Reading an antibody interface with an ArsR-family regulator

A helical glutamine sits at the heart of this site, within reach of all three heavy-chain binding loops of the starting antibody Fv. The target is an ArsR-family DNA-binding transcriptional regulator from Pseudomonadota, possibly just one domain of it. All structures and binding outcomes here come from computation, and none is measured.

Target sequence: MEKTRALDSLSALSHEVRLDVFRLLIQAGPDGMSAGQIADALNIRANTLSNNLGILAQTGLVRSVREGRSIRYFAGMEAMRSLLGFLMQDCCGGQAEICEPVLNQIACNC

Starting Fv: VH: QVQLQQSGDDLVKPGASVKLSCKASGYTITSYAMDWIKQRPGQGLEWIGRIILFLEKIYYNEIFKGKATLTVDISSSTAYIQLSSLSSEDSAVYFCARGLNVLGPLKYWGQGTSVTVSS VL: DIQMTQSPASLSASVGETVTITCRTSGDIGKYLAWYQQKQGKSPQLLVYNANKLADGVPSRFSGSGSVTQYTLKISSLQPEDFGNYYCQHSLSIRPTFGGGTKVEIK

In silico complex, binder last:
Amino acid sequence: MEKTRALDSLSALSHEVRLDVFRLLIQAGPDGMSAGQIADALNIRANTLSNNLGILAQTGLVRSVREGRSIRYFAGMEAMRSLLGFLMQDCCGGQAEICEPVLNQIACNC
Amino acid sequence: QVQLQQSGDDLVKPGASVKLSCKASGYTITSYAMDWIKQRPGQGLEWIGRIILFLEKIYYNEIFKGKATLTVDISSSTAYIQLSSLSSEDSAVYFCARGLNVLGPLKYWGQGTSVTVSS
Amino acid sequence: DIQMTQSPASLSASVGETVTITCRTSGDIGKYLAWYQQKQGKSPQLLVYNANKLADGVPSRFSGSGSVTQYTLKISSLQPEDFGNYYCQHSLSIRPTFGGGTKVEIK
């Protein structure tokens, strides 16, 4: 991932609504959510959600598929993996004491 | 193993308040929503509300607004429901439950706490 | 909110019979429907989710079907331990609702 793409992704997540959308879609997992379900959960207007989904989609942090007449949204895990890789890849000369706890904290307890 | 252990049954007077607990174990309580469900004797299941910590949001069934207050103590991994201004209609079993994901379905249930409001 | 109407309200059947419980919804819930069993004095137990997916540990004599606004729970070869109450629930929105319940009595 290039530095410019990383900055765009971080900028997209640096917003209350967009962060909530991303976290909600992570927790929805492989089922995803429709725009109506997301708007209902966040108690926001449809046009506000649409604008914020567009910003997240441009970075790849949100992806969508057509489901009949509606669109279903998912967390963009490839983009998130790439962003985390960009942020953490330069920890190679770092102290294992610092990096290891971070990696352990994000390990899934599912 | 995911487990939800609820507090013991309560006998309370009309007009009082009660706070019921639900201790979660086997998972990180902030990673999932927690639901509360009411069941009056011989009646069906009635959804009270949902607390979602990672969104800092609480959702109520409209008929329970002002009656129920949902909270979570993260440090003790315990969810709470407080019921205020108790009347005979509040005599019921109260369940906590956790879904498979943020929208449900409700896979894990506590054993229920019976609240009896005496005259 | 989505209204959930269960039928029948109660039924009686003999061991070995097949029974069917129906849940109708006031709007399209996209197969986001669950079925629960509750035995007297116990917590509800998830049987079926996403309309037709059997929860882990649930006997294969239970099955779910349906779409849009009409959903069905089928119990084949009814066993003595199957008596109790059955509830449907939609999980389409952040504010789910339960059906009114169906009491299944074994003769």
């Amino acid at each position: 991932m290039e530095k410019t793409r990383a900055l765009d992704s971080l900028s997209a997540l640096s917003h209350e609504v967009r962060l909530d959308v991303f976290r909600l879609l992570i927790q929805a997992g492989p089922d995803g959510m429709s725009a109506g379900q997301i708007a209902d959960a966040l108690n926001i207007r449809a046009n506000t959600l649409s604008n914020n989904l567009g910003i997240l989609a441009q970075t790849g942090l949100v992806r969508s598929v057509r489901e009949g007449r509606s669109i279903r949204y998912f967390a963009g895990m490839e983009a998130m993996r790439s962003l985390l890789g960009f942020l953490m890849q330069d920890c190679c000369g770092g102290q294992a004491e610092i990096c290891e706890p971070v990696l352990n904290q994000i390990a899934c307890n599912c | 193993q995911v487990q939800l252990q609820q507090s013991g049954d309560d006998l309370v007077k009309p007009g009082a308040s009660v706070k019921l607990s639900c201790k979660a174990s086997g998972y990180t309580i902030t990673s999932y929503a927690m639901d509360w469900i009411k069941q009056r004797p011989g009646q069906g299941l009635e959804w009270i509300g949902r607390i979602i910590l990672f969104l800092e949001k609480i959702y109520y069934n409209e008929i329970f607004k002002g009656k129920a207050t949902l909270t979570v103590d993260i440090s003790s991994s315990t969810a709470y429901i407080q019921l205020s201004s108790l009347s005979s209609e509040d005599s019921a079993v109260y369940f906590c439950a956790r879904g498979l994901n943020v929208l449900g379905p409700l896979k894990y249930w506590g054993q229920g706490t019976s609240v009896t409001v005496s005259s | 909110d989505i209204q959930m109407t269960q039928s029948p309200a109660s039924l009686s059947a003999s061991v070995g019979e097949t029974v069917t419980i129906t849940c109708r919804t006031s709007g399209d819930i996209g197969k986001y429907l669950a079925w629960y069993q509750q035995k007297q004095g116990k917590s509800p137990q998830l049987l079926v989710y996403n309309a037709n997916k059997l929860a882990d540990g649930v006997p294969s004599r239970f099955s779910g079907s349906g779409s849009v606004t009409q959903y069905t729970l089928k119990i084949s070869s009814l066993q003595p331990e199957d008596f109790g109450n059955y509830y449907c629930q939609h999980s389409l929105s952040i504010r789910p609702t339960f059906g009114g319940g169906t009491k299944v009595e074994i003769k």

Numbering runs sequentially along each chain, so that glutamine is target Q27. Each candidate is built on, and compared with, the incumbent, the best design so far.

1. Q: What does heavy-chain N101->Y with light-chain I94->L do? A: The pair is computed to be unfavorable, and the model cannot place the Fv reliably. In the incumbent, N101 in CDR-H3 hydrogen-bonds to target D31, while I94 in CDR-L3 rests on target A41 and bonds through its backbone to target D40. Either contact could be disturbed, so neither substitution can be singled out.

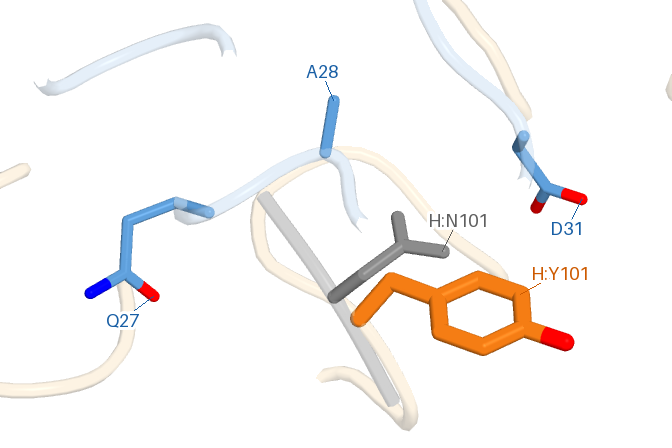
Heavy-chain N101->Y laid onto the earlier pose near target Q27, A28 and D31, with the old side chain gray, the new one orange and target residues blue. Each close-up shows one of several predicted models, with close polar atoms joined by dashes; only those that persist from model to model count as bonds in the text.

2. Q: How about heavy-chain Y59->L with light-chain Y32->M? A: The modelled interface deteriorates, leaving no dependable binding geometry. Y59 in CDR-H2 hydrogen-bonds to the backbone of target A41, and Y32 in CDR-L1 both bonds to and lies against target R72. Leucine and methionine lack the tyrosine hydroxyl and ring, a plausible reason for the loss.

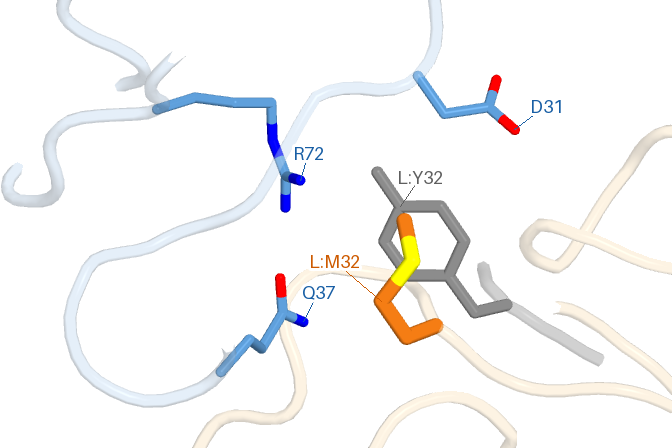
Light-chain Y32->M with target D31, Q37 and R72.

3. Q: What follows from heavy-chain N101->R with light-chain G30->D/S93->T/R95->P? A: The set is predicted to be deleterious, and the pose becomes uncertain. Arginine at 101 might pair with target D31, but proline in CDR-L3 cannot keep R95's salt bridge to target D40 and may reshape the loop. G30 has no steady contact to lose, and S93 only grazes target D40.

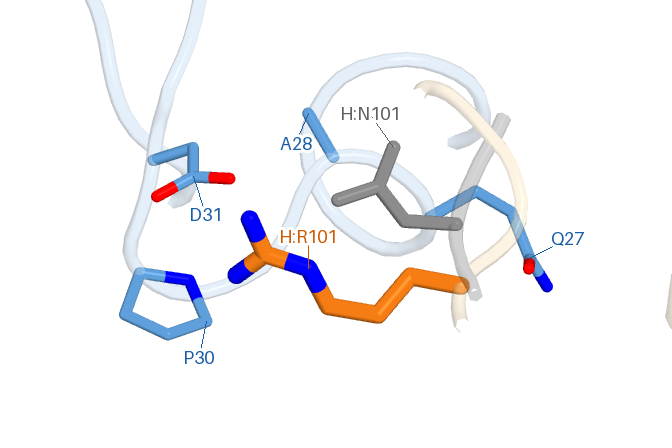
Heavy-chain N101->R laid onto the earlier pose beside target Q27, A28, P30 and D31.

4. Q: How does heavy-chain T28->I/G99->A/N101->Y fare? A: It is computed to be unfavorable, with no trustworthy complex. T28 in CDR-H1 only brushes target N109, and G99 in CDR-H3 makes no lasting contact. N101's hydrogen bond to target D31 is the obvious thing at risk, but tyrosine again arrives in company, so its own effect is unknown.

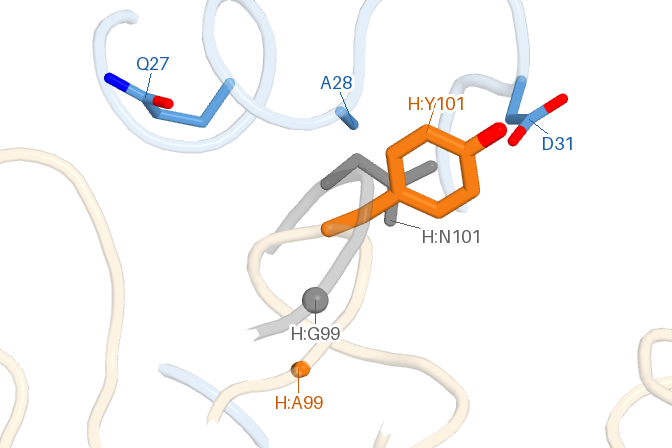
Heavy-chain N101->Y and G99->A near target Q27, A28 and D31.

5. Q: And heavy-chain F54->Y with light-chain L92->I? A: The modelled interface deteriorates, and the Fv's placement is unresolved. F54 in CDR-H2 lies across target R23, L24 and Q27, where an added hydroxyl may be hard to fit. L92 in CDR-L3 hydrogen-bonds to target Q37 through its backbone, which isoleucine could also do. The cause remains open.

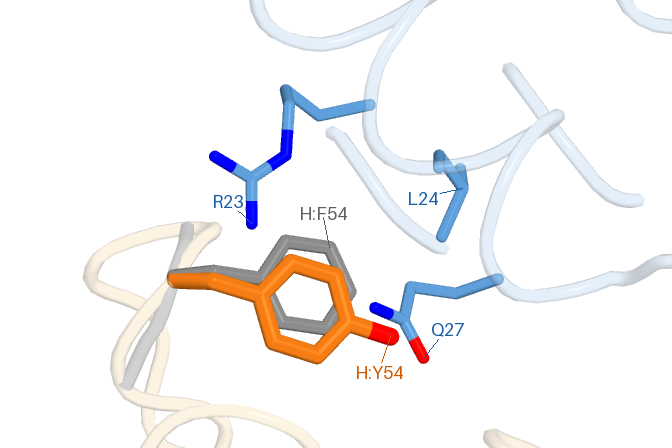
Heavy-chain F54->Y laid onto the earlier pose at target R23, L24 and Q27.

6. Q: What comes of heavy-chain L100->D/N101->Y? A: The pair is predicted to be beneficial and becomes the incumbent. Y101 gives up the hydrogen bond to target D31 and spreads over target A28, G29 and P30, whose small residues leave room for a flat ring. Light-chain K31 now forms a salt bridge with target D31. D100 just reaches target Q27, where leucine made no steady contact. Since Y101 also appears in candidates 1 and 4, its value seems to depend on the accompanying substitutions.

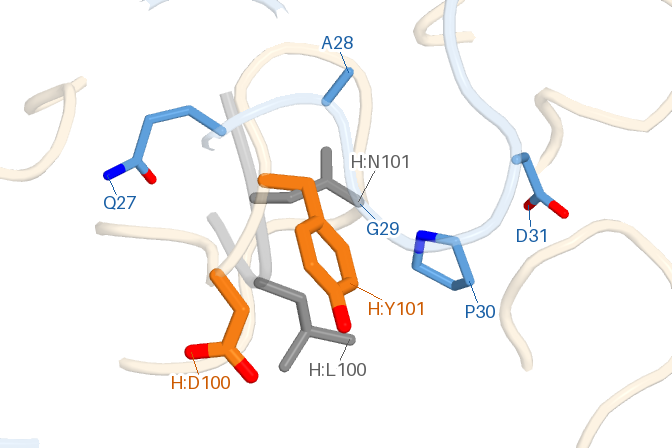
Heavy-chain N101->Y and L100->D with target Q27, A28, G29, P30 and D31.

7. Q: What happens with heavy-chain I52->L and light-chain G30->D? A: The modelled interface improves, and both are carried forward. The contacts do not explain why. Position 52 in CDR-H2 has no steady target contact before or after, D30 in CDR-L1 sits near the like charge of target E67, and light-chain K31 and N50 both lose hold of target D31. Those bonds appear dispensable.

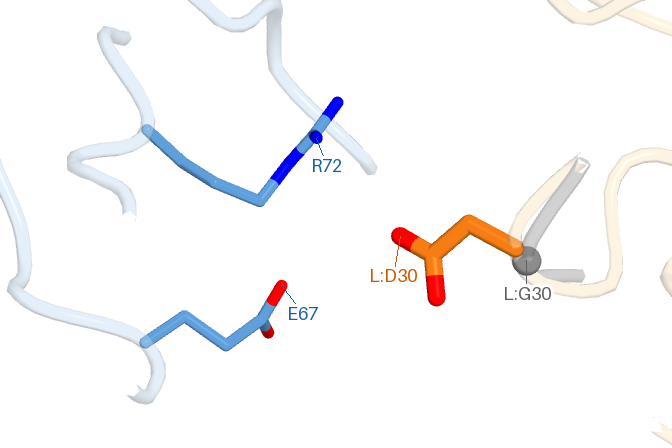
Light-chain G30->D with target E67 and R72.

8. Q: What about heavy-chain S31->R/L103->Q with light-chain Y32->H/L92->I? A: This candidate is computed to be unfavorable. R31 and I92 preserve the backbone hydrogen bonds to target Q27 and Q37, respectively. However, polar Q103 in CDR-H3 only skims target M33 and Q37, against which leucine sits snugly, and H32 bonds to target Q37 in place of R72. Light-chain R95 loses its salt bridge to target D40, although light-chain I94 gains a backbone bond there. The lost packing and charge pairing probably outweigh the gains.

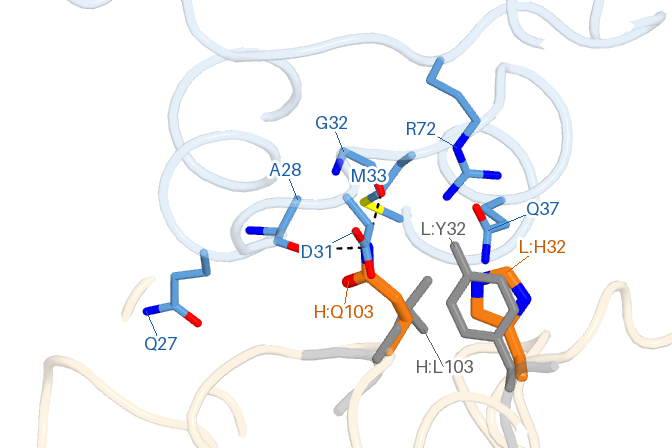
Heavy-chain L103->Q and light-chain Y32->H with target Q27, A28, D31, G32, M33, Q37 and R72.

9. Q: How does heavy-chain Y32->I/F54->R/K57->N/Y59->D perform? A: It is predicted to be strongly deleterious, and no credible pose emerges. Heavy-chain Y32 has no steady contact, but the others do: F54 with target R23 and Q27, K57 with target L42, and Y59 with target A41. Arginine would bring positive charge beside target R23, while asparagine and aspartate offer less reach and nonpolar surface. Much of CDR-H2's grip probably goes at once.

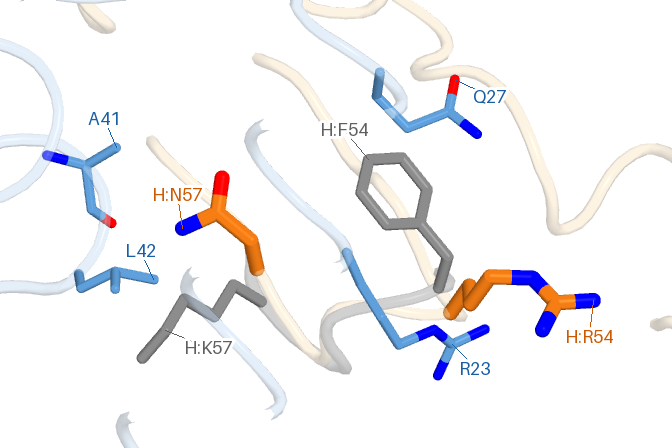
Heavy-chain F54->R and K57->N laid onto the earlier pose near target R23, Q27, A41 and L42.

10. Q: What is the effect of heavy-chain T30->S with light-chain S91->T? A: The pair is predicted to be neutral, so the incumbent stays. These conservative exchanges, in CDR-H1 and CDR-L3, make no steady target contact in either form. Light-chain N50 regains its hydrogen bond to target D31 without evident benefit.

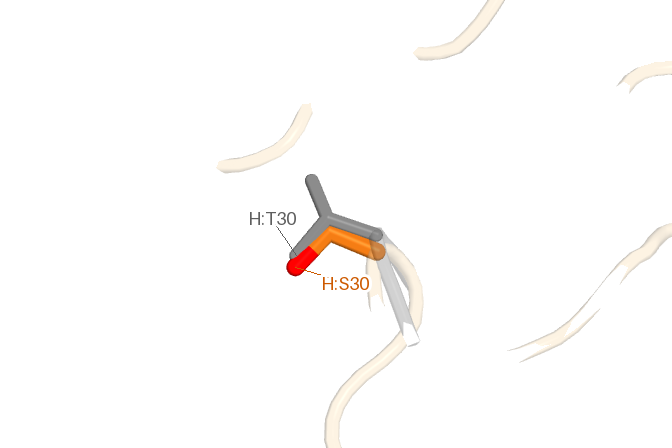
Heavy-chain T30->S, with no target residue close enough to be drawn.

11. Q: Where does heavy-chain S31->E/Y101->V lead? A: The modelled interface deteriorates sharply, and the docking becomes unreliable. Valine is probably too short to cover target A28, G29 and P30 as the ring does. S31 bonds to target Q27 through its backbone, which glutamate could retain, though the added charge may carry its own cost.

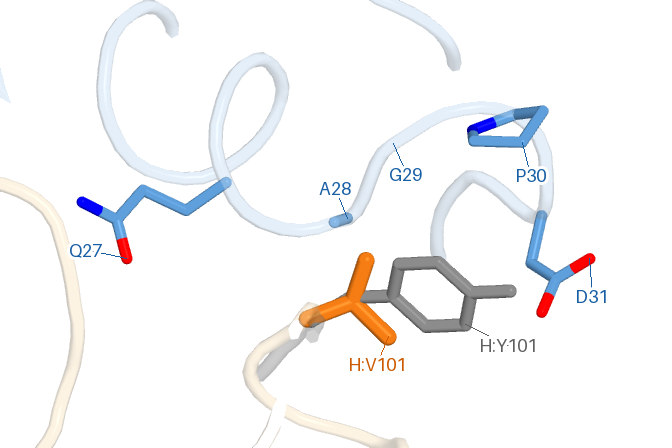
Heavy-chain Y101->V with target Q27, A28, G29, P30 and D31.

12. Q: What does heavy-chain T28->I/S31->A/Y59->T/L103->K give? A: The result is computed to be highly unfavorable, without a settled pose. Threonine likely cannot reach target A41, which Y59 both covers and hydrogen-bonds, and lysine puts a charge where L103 meets target M33 and Q37. T28's faint touch on target N109 and S31's backbone bond to target Q27 seem less vulnerable.

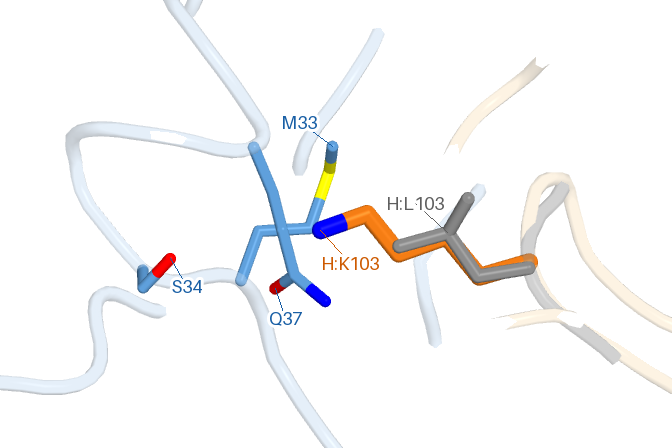
Heavy-chain L103->K laid onto the earlier pose beside target M33, S34 and Q37.

13. Q: What of heavy-chain I58->T/Y101->W/G104->L with light-chain I94->L? A: The set is computed to be favorable, and all four enter the incumbent. The larger W101 ring adds target Q27 to the A28, G29 and P30 patch. L94 keeps the contact with target A41, while positions 58 and 104 make no steady contact. Other heavy-chain contacts shift: L52 reaches target Q27, F54 reaches target I26, and L55 trades target D20 for R23, while V102 leaves target L24 and L103 leaves target Q37. Closer packing around target Q27 may explain the gain, but no single substitution earns the credit.

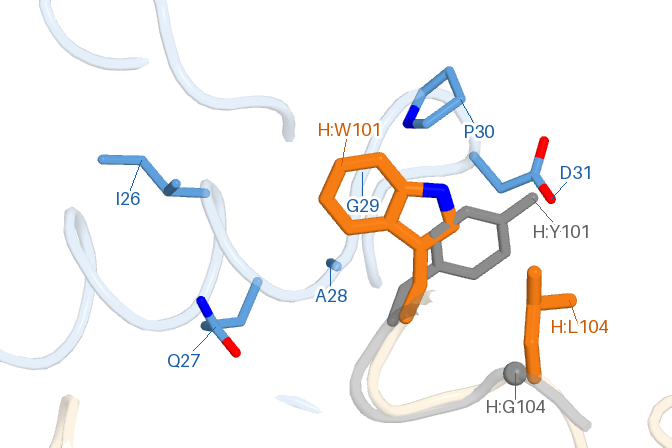
Heavy-chain Y101->W and G104->L with target I26, Q27, A28, G29, P30 and D31.

14. Q: How does heavy-chain T28->S/L52->T compare? A: It is predicted to be deleterious. S28 grazes target N109 just as threonine does, but the shorter, polar T52 drops leucine's contact with target Q27. Heavy-chain F54 leaves target I26, and heavy-chain L55 moves from target R23 to D20 and L42. This suggests that L52 helps seat CDR-H2 against the helix.

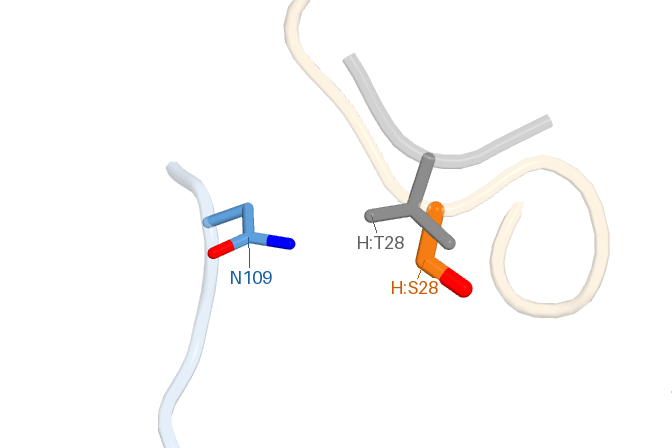
Heavy-chain T28->S with target N109.

15. Q: What happens on making heavy-chain L55->F with light-chain L92->F? A: The modelled interface deteriorates badly, with no well-defined arrangement of the partners. L55 fits against target R23 and L24, and L92's backbone bonds to target Q37. A bulky, rigid ring could crowd either position, and this pair cannot tell us which.

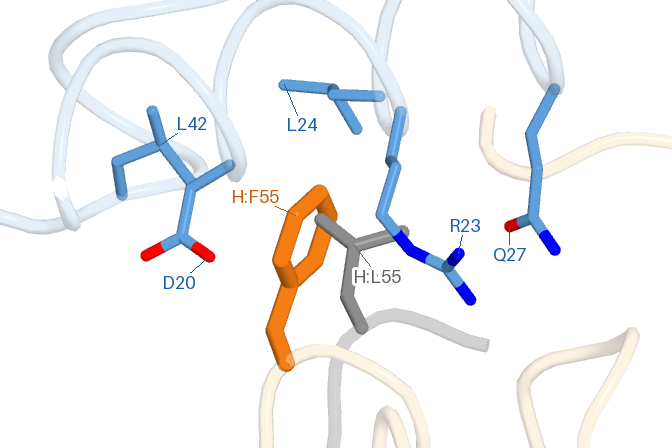
Heavy-chain L55->F with target D20, R23, L24, Q27 and L42.

16. Q: What does heavy-chain F54->L/G99->A/W101->Y do? A: The modelled interface improves, making this the incumbent. L54 loses target I26 but keeps the packing on target R23 and Q27 and the backbone bond to R23, so a ring is not required there. Y101 covers the same target residues as tryptophan, and heavy-chain L55 regains target D20. A99 has no steady contact, though it might stiffen CDR-H3. The contacts alone do not settle the source of the gain.

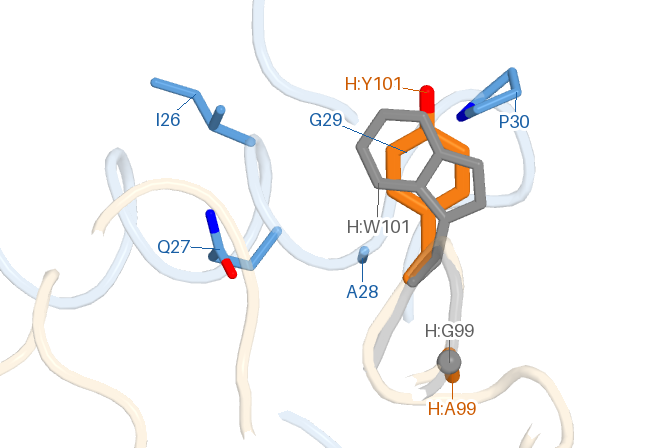
Heavy-chain W101->Y and G99->A with target I26, Q27, A28, G29 and P30.

17. Q: And heavy-chain L52->F/L54->I/L55->P with light-chain R95->G? A: The combination is predicted to be severely deleterious, and the model offers no convincing pose. The three leucines together cover target D20, R23, L24 and Q27. Extra bulk, branching near the backbone and a proline could each distort their loop, while glycine removes the salt bridge to target D40.

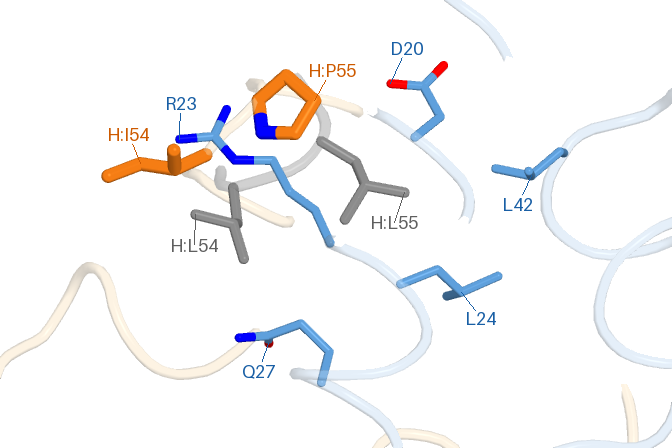
Heavy-chain L55->P and L54->I laid onto the earlier pose near target D20, R23, L24, Q27 and L42.

The best design overall is candidate 16, which is predicted to be far better than the start and has a confidently modelled interface. It carries heavy-chain I52->L/F54->L/I58->T/G99->A/L100->D/N101->Y/G104->L and light-chain G30->D/I94->L.

Final Fv: VH: QVQLQQSGDDLVKPGASVKLSCKASGYTITSYAMDWIKQRPGQGLEWIGRILLLLEKTYYNEIFKGKATLTVDISSSTAYIQLSSLSSEDSAVYFCARADYVLLPLKYWGQGTSVTVSS VL: DIQMTQSPASLSASVGETVTITCRTSGDIDKYLAWYQQKQGKSPQLLVYNANKLADGVPSRFSGSGSVTQYTLKISSLQPEDFGNYYCQHSLSLRPTFGGGTKVEIK

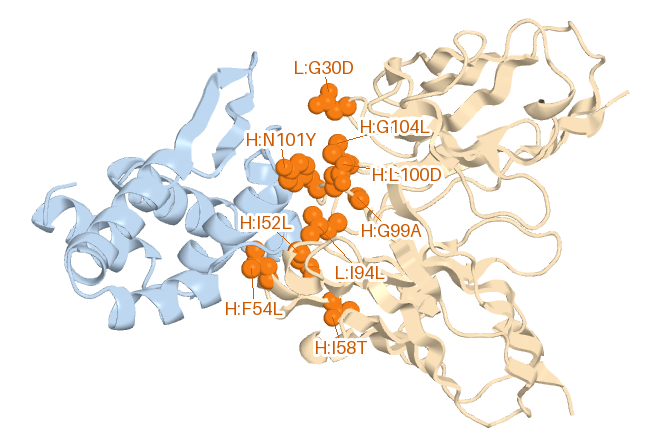
The whole final complex, with the target pale blue, the binder pale orange and side chains that differ from the start as orange spheres.

What does this target want? The predictions favor a binder that surrounds target Q27. Heavy-chain leucines at 52, 54 and 55 line its helix, the backbones of heavy-chain S31 and V102 hydrogen-bond to it, and an aromatic ring at heavy-chain 101, tyrosine or tryptophan, covers it and the stretch out to target P30. That ring succeeds only in designs that also have heavy-chain D100.

Around this core, the predictions favor keeping heavy-chain L103 on target M33, the long heavy-chain K57 on target L42, and heavy-chain Y59 and light-chain leucine or isoleucine 94 on target A41. The light-chain polar anchors are Y32 to target R72, the L92 backbone to target Q37, and positively charged R95 to target D40. Bonds to target D31 appear optional.

The predictions disfavor shortening heavy-chain 59 or 101, putting polar or charged side chains at heavy-chain 52 or 103, placing a ring or proline at heavy-chain 55, and removing light-chain R95. Because every candidate combines substitutions, each warning is an inference from groups of changes.